Researcher: This site mixes greasy side chains with a charged aspartate on its β-strands, beside a loop carrying both basic and aromatic residues. A binder has to cover the nonpolar parts without leaving polar groups buried and unpaired. The target is a thioesterase domain-containing protein from a Chloroflexota bacterium, and the binder is a nanobody.

The target sequence, possibly one domain of the protein: MEQDEKKYLEDTVKDAIVPYWALLGITPDLNTIEKGKVTLLLPMKEELGTRFTDVMHGGAISSLIDAAAATCTSTLKPQDEEWAGWVTTDLNVSYLNAATKDVSAVATSIRAGKTVVYVQVDVFDSDKRFIASGRVTYLILRPR

The starting nanobody: EVQLVESGGGLVQAGGSLRLSCVASGILLRNKGLAWYRQPPGNERDWVATIGIVTALEADSVKGRFTVSRDNAKNTLYLQMNSLEPEDTATYYCWDQIREIWGQGTLVTVSS

A model of the two together, with the target as the first chain:
Amino acid sequence: MEQDEKKYLEDTVKDAIVPYWALLGITPDLNTIEKGKVTLLLPMKEELGTRFTDVMHGGAISSLIDAAAATCTSTLKPQDEEWAGWVTTDLNVSYLNAATKDVSAVATSIRAGKTVVYVQVDVFDSDKRFIASGRVTYLILRPR
Amino acid sequence: EVQLVESGGGLVQAGGSLRLSCVASGILLRNKGLAWYRQPPGNERDWVATIGIVTALEADSVKGRFTVSRDNAKNTLYLQMNSLEPEDTATYYCWDQIREIWGQGTLVTVSS
């Protein structure tokens, strides 16, 4: 990946950060950014818990999955195009294991059309357990 | 009854390659996470690799040399080991994280 394309992708990911992610503690791993692939991080904390506060709420995991897919989609934007935004139209989550530790979500675009992007998200914990899987669909909105 | 059976181990010279298989019975592997661990002689089991749906995680010590994959039609997890070194000598196990079930293991010996 060329030096200026890498900087463009990093700037794009930083510009896509959403206040809701800060509320949860979701951050991108800037060292993982590639076109169509990115990792986001969510450290475990009590506020993310279920009524069993040592188990991460499924809503936090699904929020991480959507954030990772949104960020992945943003890396597909060419420098010479204008997007008015991109929005989730479908979020499908399979919860495979309880999450009791920090989690990371690896988002990979599996199909990217002109207007619709399909993203696979695999979620792991710090013990390398496979926690959850997500399939997310994004709609690219352009000016006009 | 759920069983995991590893195979493909053996003696290989340094720089060589082996492909390990883990065949599952009693469960379907599709949409499940599985992992490879290894236990060097006289040591604890160490994590080697985990595979999700499309993402593989590998330990730093094997990254670039080992590749984990699955074949859902054969209900089998694979570990392709290239550029083997004597420190890769170990018994290799596959592991089902949900049921916490281990296979019996397959011995890999890498000679110099």

How do the two meet?

Modeller: Every structure and outcome here is a model's prediction, plausible but unverified by experiment. Numbering runs sequentially along each chain, with no antibody scheme.

The binder's CDR2 lies against the strands, where the backbones of Ile53, Val54 and Thr55 hydrogen-bond to target Asp122. Thr55 also bonds to it through its side chain and rests on target Val106 and Phe124. Binder Thr50 and Leu57 meet Phe124 too, and Thr50 bonds to the backbone of target Lys128. Along the target loop, framework Trp47 leans on Lys128, while CDR3 Gln97 lies against Arg129 and Phe130.

Researcher: The first step is G52T, in CDR2. What happens?

Modeller: It is a large predicted loss. Binder Gly52 only grazes target Asp122, Phe124 and Phe130, and with threonine there the model cannot place the nanobody reliably. Glycine probably fits because there is little room, or because the loop needs its backbone freedom. The starting design remains the current lead.

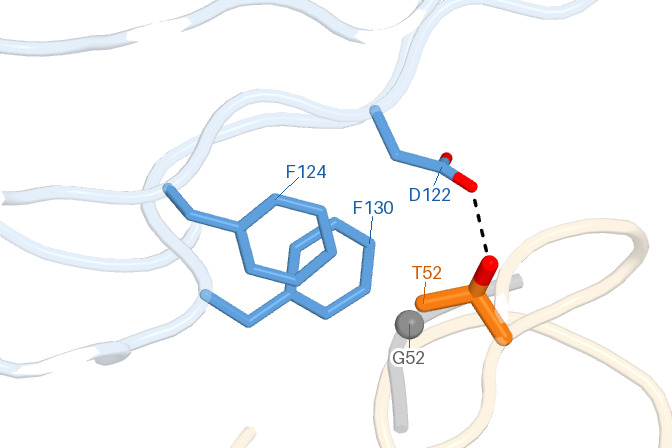
G52T beside target Asp122, Phe124 and Phe130, with the old side chain gray, the new one orange and target residues blue. Only one of the repeated predictions is pictured each time, with dashes for its possible hydrogen bonds; a bond that most other predictions lack is treated as absent in the text.

Researcher: What about I53R, next door?

Modeller: It ranks about the same and is not kept. Binder Ile53 touches target Gln120 and Phe130. Arginine retains the Gln120 contact and the backbone bond to Asp122, but gives up Phe130 and brings its positive charge near target Arg135. Since neither change shows as a net cost, the backbone may matter more than the side chain here.

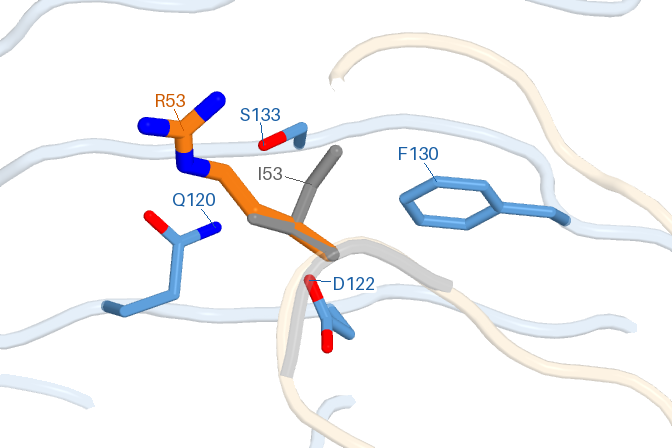
I53R with target Gln120, Asp122, Phe130 and Ser133.

Researcher: And L28F, in CDR1?

Modeller: The ranking is essentially unchanged, so leucine stays. Neither side chain makes lasting contact with the target. Elsewhere, binder Gln97 picks up a backbone hydrogen bond to target Arg129, without any overall benefit.

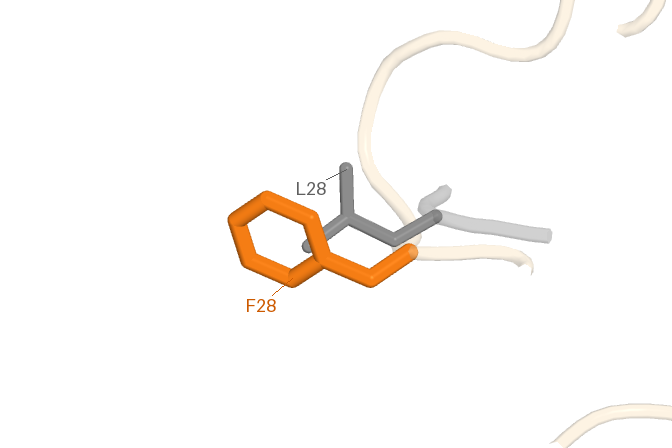
L28F, with no target residue near enough to be drawn.

Researcher: How does I98T fare in CDR3?

Modeller: It ranks better and becomes the current lead. Both isoleucine and threonine just brush target Leu96 and Asn97, so the contacts do not explain the gain. A smaller, more polar side chain may suit this edge of the interface.

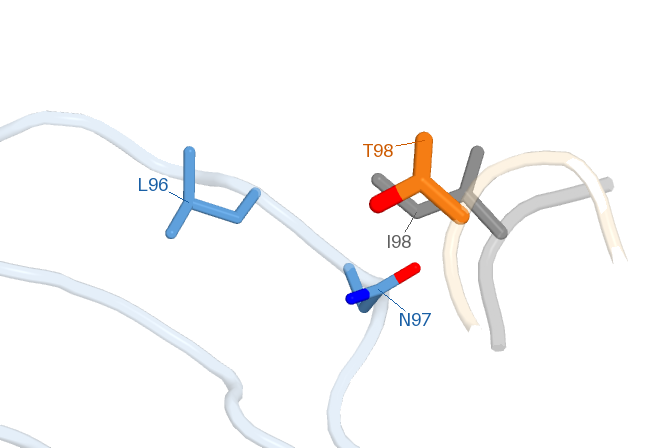
I98T near target Leu96 and Asn97.

Researcher: Back in CDR2, what does L57F do?

Modeller: That variant is expected to be a weaker binder, and it is dropped. Phenylalanine touches target Phe124 and Lys128, as leucine does in the current lead. However, binder Thr50 loses both its contact with Phe124 and its hydrogen bond to the Lys128 backbone. The ring seems to fit this spot less well, at a neighbour's expense.

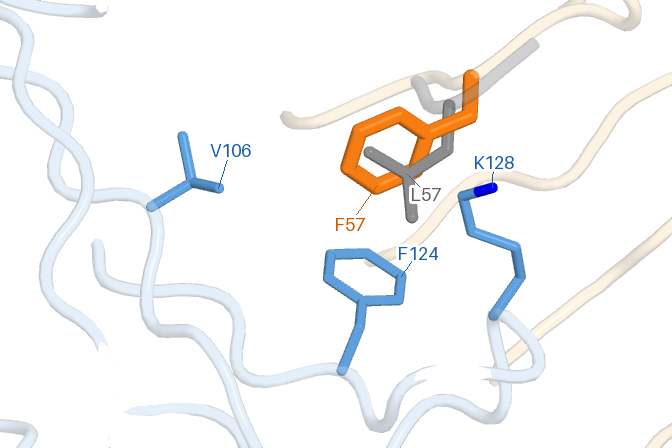
L57F with target Val106, Phe124 and Lys128.

Researcher: What comes of N31G, in CDR1?

Modeller: A predicted gain, and it joins I98T in the current lead. Binder residue 31 makes only glancing contact with target Leu96 before and after, so no new interaction accounts for it. Glycine might let CDR1 settle more comfortably, but that is conjecture.

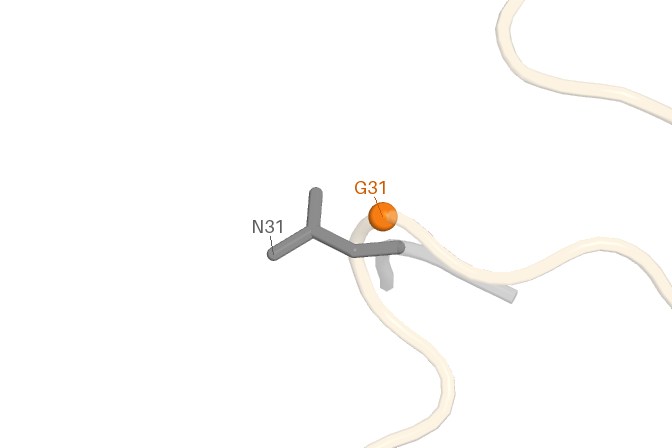
N31G, with no target residue within drawing range.

Researcher: What about V54I, in CDR2?

Modeller: It ranks level with the current lead and is not taken up. Binder Val54 rests on target Gln120 and bonds to Asp122 through its backbone. Isoleucine preserves both, and its extra carbon reaches target Thr108. There is room for it, though the added contact brings no evident advantage.

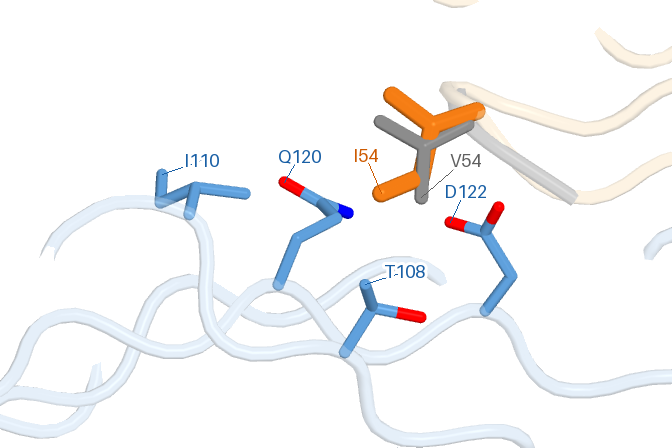
V54I among target Thr108, Ile110, Gln120 and Asp122.

Researcher: And V54K, at the same position?

Modeller: That ranks worse, so valine stays. Lysine keeps the Gln120 contact and the Asp122 bond and stretches to target Ile110, but binder Ile53 no longer presses against Asp122. Valine and isoleucine are both compact, branched and nonpolar, which suggests that a long, charged side chain sits less well on these strands.

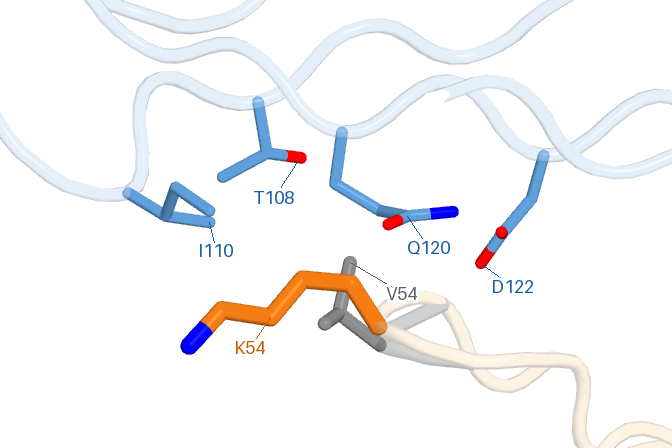
V54K among target Thr108, Ile110, Gln120 and Asp122.

Researcher: The next step is T98I, restoring the original CDR3 residue.

Modeller: The result is a predicted loss, and threonine is retained. In the current lead, binder Thr98 hydrogen-bonds to target Asn97. Isoleucine has no hydroxyl and merely skims target Leu96 and Asn97. The preference for threonine thus holds in both directions, although the bond was not seen when threonine first came in and may be only part of the reason.

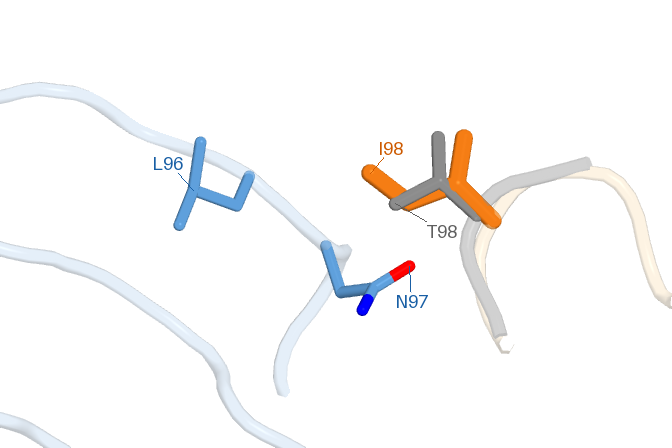
T98I next to target Leu96 and Asn97.

Researcher: What about G31Y+G33A+G52D+I53V, across CDR1 and CDR2?

Modeller: It ranks far worse and is discarded. The model finds no convincing arrangement for the complex. Three binder glycines gain side chains at once: Gly31 near target Leu96, Gly33 near Phe130, and Gly52 near Asp122, where a new aspartate could also be repelled. Ile53 is shortened as well. The earlier G52T result makes position 52 a suspect, but the blame cannot be assigned.

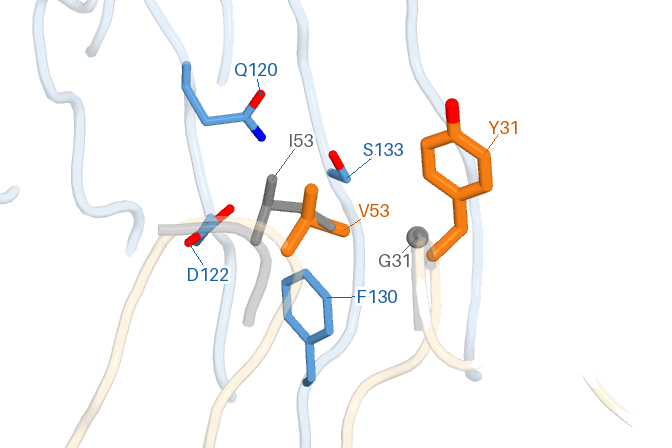
I53V and G31Y, overlaid on the earlier design's pose, with target Gln120, Asp122, Phe130 and Ser133.

Researcher: And G33F+I53H+Q97Y+T98S, which spans all three CDRs?

Modeller: A large predicted loss, leaving the current lead in place. No dependable binding geometry emerges. Binder Gly33, Ile53 and Gln97 all border target Phe130, and each is replaced by a ring, so crowding is plausible. Thr98, the partner of target Asn97, changes too, and these effects cannot be separated.

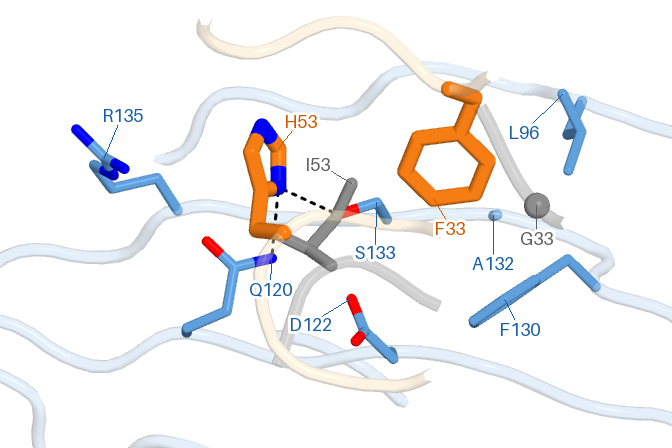
I53H and G33F with target residues including Leu96, Gln120, Asp122, Phe130 and Arg135.

Researcher: How does Q97D do alone, in CDR3?

Modeller: It makes no appreciable difference to the ranking, and glutamine stays. Binder Gln97 lies against target Arg129 and Phe130 and bonds to the Phe130 backbone. The shorter aspartate keeps only the Arg129 contact. Its negative charge near that arginine may offset what is lost, though no salt bridge is seen.

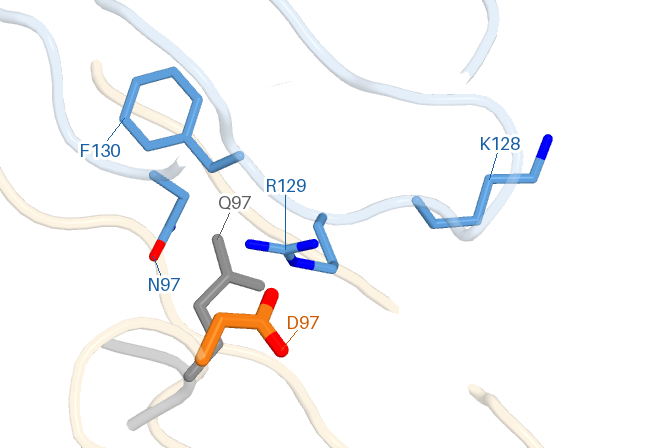
Q97D with target Asn97, Lys128, Arg129 and Phe130.

Researcher: What about G33L, in CDR1?

Modeller: This is expected to be a much weaker binder and is not kept. Binder Gly33 lightly touches target Phe130, and with leucine the model no longer settles on a docking position. A greasy side chain beside an aromatic ring can look attractive, but there is probably no space for one. Alanine and phenylalanine here also belonged to heavily losing variants, though only leucine is tested alone.

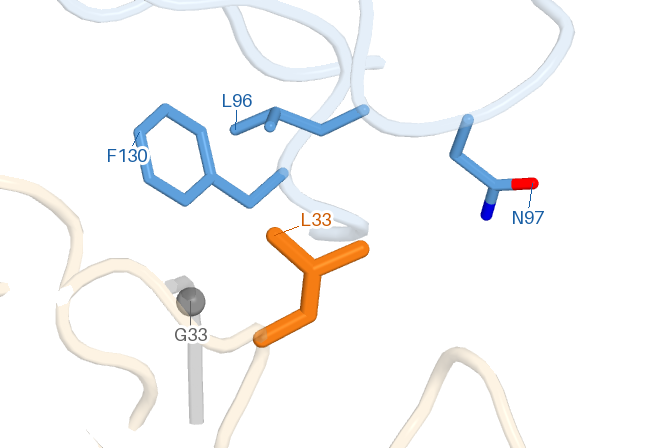
G33L near target Leu96, Asn97 and Phe130.

Researcher: What is the outcome of L28S+I53G+V54I+E100D?

Modeller: It ranks better, and all four substitutions enter the current lead. Binder Gly53 gives up isoleucine's side-chain contacts with target Gln120, Asp122 and Phe130, yet holds the backbone bond to Asp122. Ile54 adds target Thr108 to its existing contacts. Position 28 in CDR1 and position 100 in CDR3 have no persistent target contact either way.

V54I was neutral alone, so the gain may come from the other substitutions or from the combination. The design can evidently do without a side chain at 53.

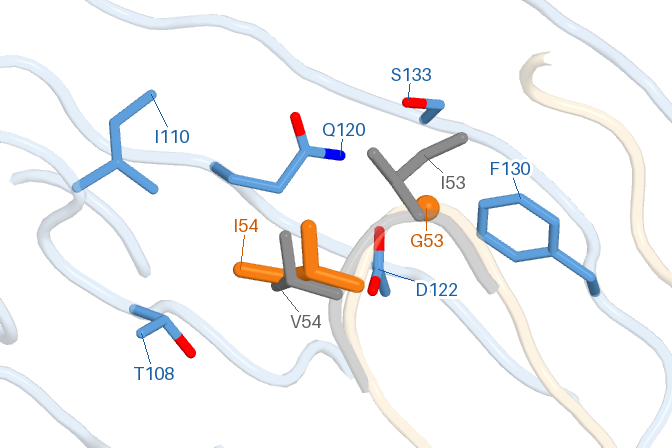
I53G and V54I with target Thr108, Ile110, Gln120, Asp122, Phe130 and Ser133.

Researcher: What does A56T do in CDR2?

Modeller: There is no predicted gain or loss to speak of, and alanine stays. Although its neighbours on both sides touch the target, binder residue 56 does not engage it as either alanine or threonine. The added hydroxyl finds no target partner.

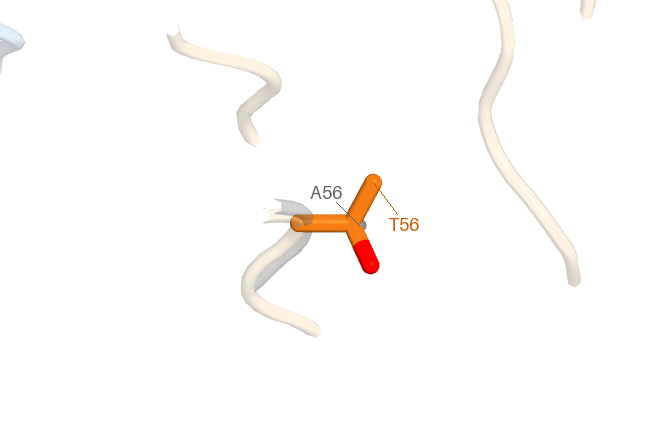
A56T, with no target residue close enough to show.

Researcher: And E58Y, further along that loop?

Modeller: It ranks much as the current lead does and is left out. Neither glutamate nor tyrosine holds a contact with the target, which probably explains why trading a charge for an aromatic ring matters so little.

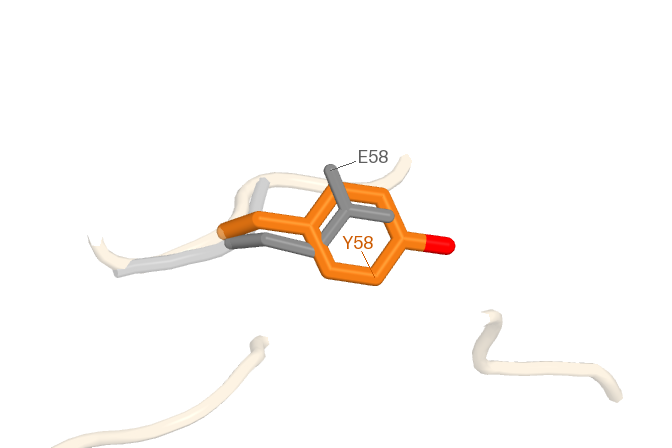
E58Y, with no target residue near enough to appear.

Researcher: What about L57V, between those two positions?

Modeller: It ranks far worse, so leucine is kept. Binder Leu57 rests against target Phe124, and the shorter valine loses that contact. In CDR3, binder Trp95 also comes away from target Arg129. With phenylalanine losing too, the position appears to need leucine's particular reach and shape, beyond simply being nonpolar.

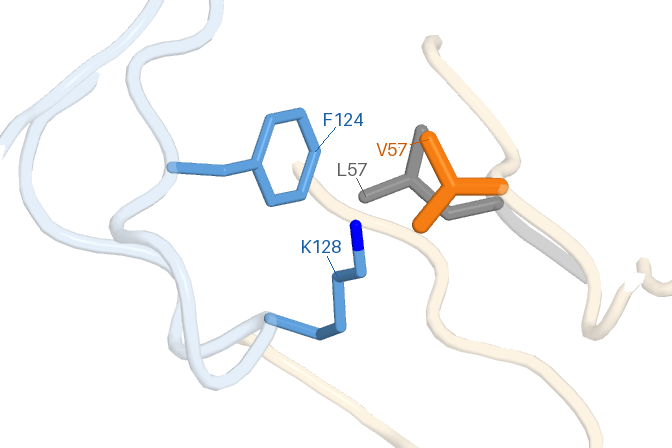
L57V with target Phe124 and Lys128.

Researcher: Which design is the best overall?

Modeller: The one carrying L28S+N31G+I53G+V54I+I98T+E100D. It ranks far better than the starting design, and the model is confident in its interface.

Its sequence is: EVQLVESGGGLVQAGGSLRLSCVASGISLRGKGLAWYRQPPGNERDWVATIGGITALEADSVKGRFTVSRDNAKNTLYLQMNSLEPEDTATYYCWDQTRDIWGQGTLVTVSS

CDR2 still holds target Asp122 and Phe124, and framework Trp47 still leans on Lys128. In CDR3, Trp95 lies against target Arg129, Gln97 hydrogen-bonds along the loop from Lys128 to Phe130, and Thr98 now rests on target Leu96.

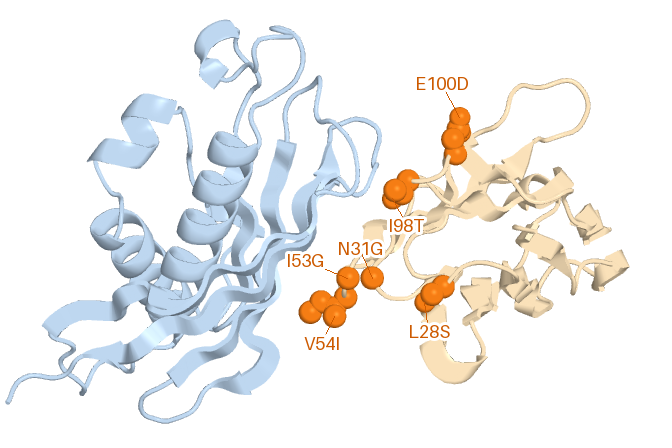
The whole final complex, with the target pale blue, the binder pale orange and side chains that differ from the start as orange spheres.

Researcher: So what does this target want from a binder?

Modeller: The predictions favor a CDR2 whose backbone at 53 to 55 hydrogen-bonds to target Asp122, supported by the side chain of Thr55. Position 53 can be as small as glycine, while 54 suits valine or isoleucine. Leucine is preferred at 57, against target Phe124. Binder Trp47, Thr50, Thr55 and Trp95 also carry the interface, but no substitution tests them.

Near the target's loops, the predictions favor threonine over isoleucine at binder position 98 and glycine over asparagine at 31, and they accept glutamine or aspartate at 97. They argue against adding side chains to binder Gly33 or Gly52, putting lysine at 54, or making 57 either shorter or bulkier. Single substitutions at 28, 56 and 58, which do not engage the target, offer little.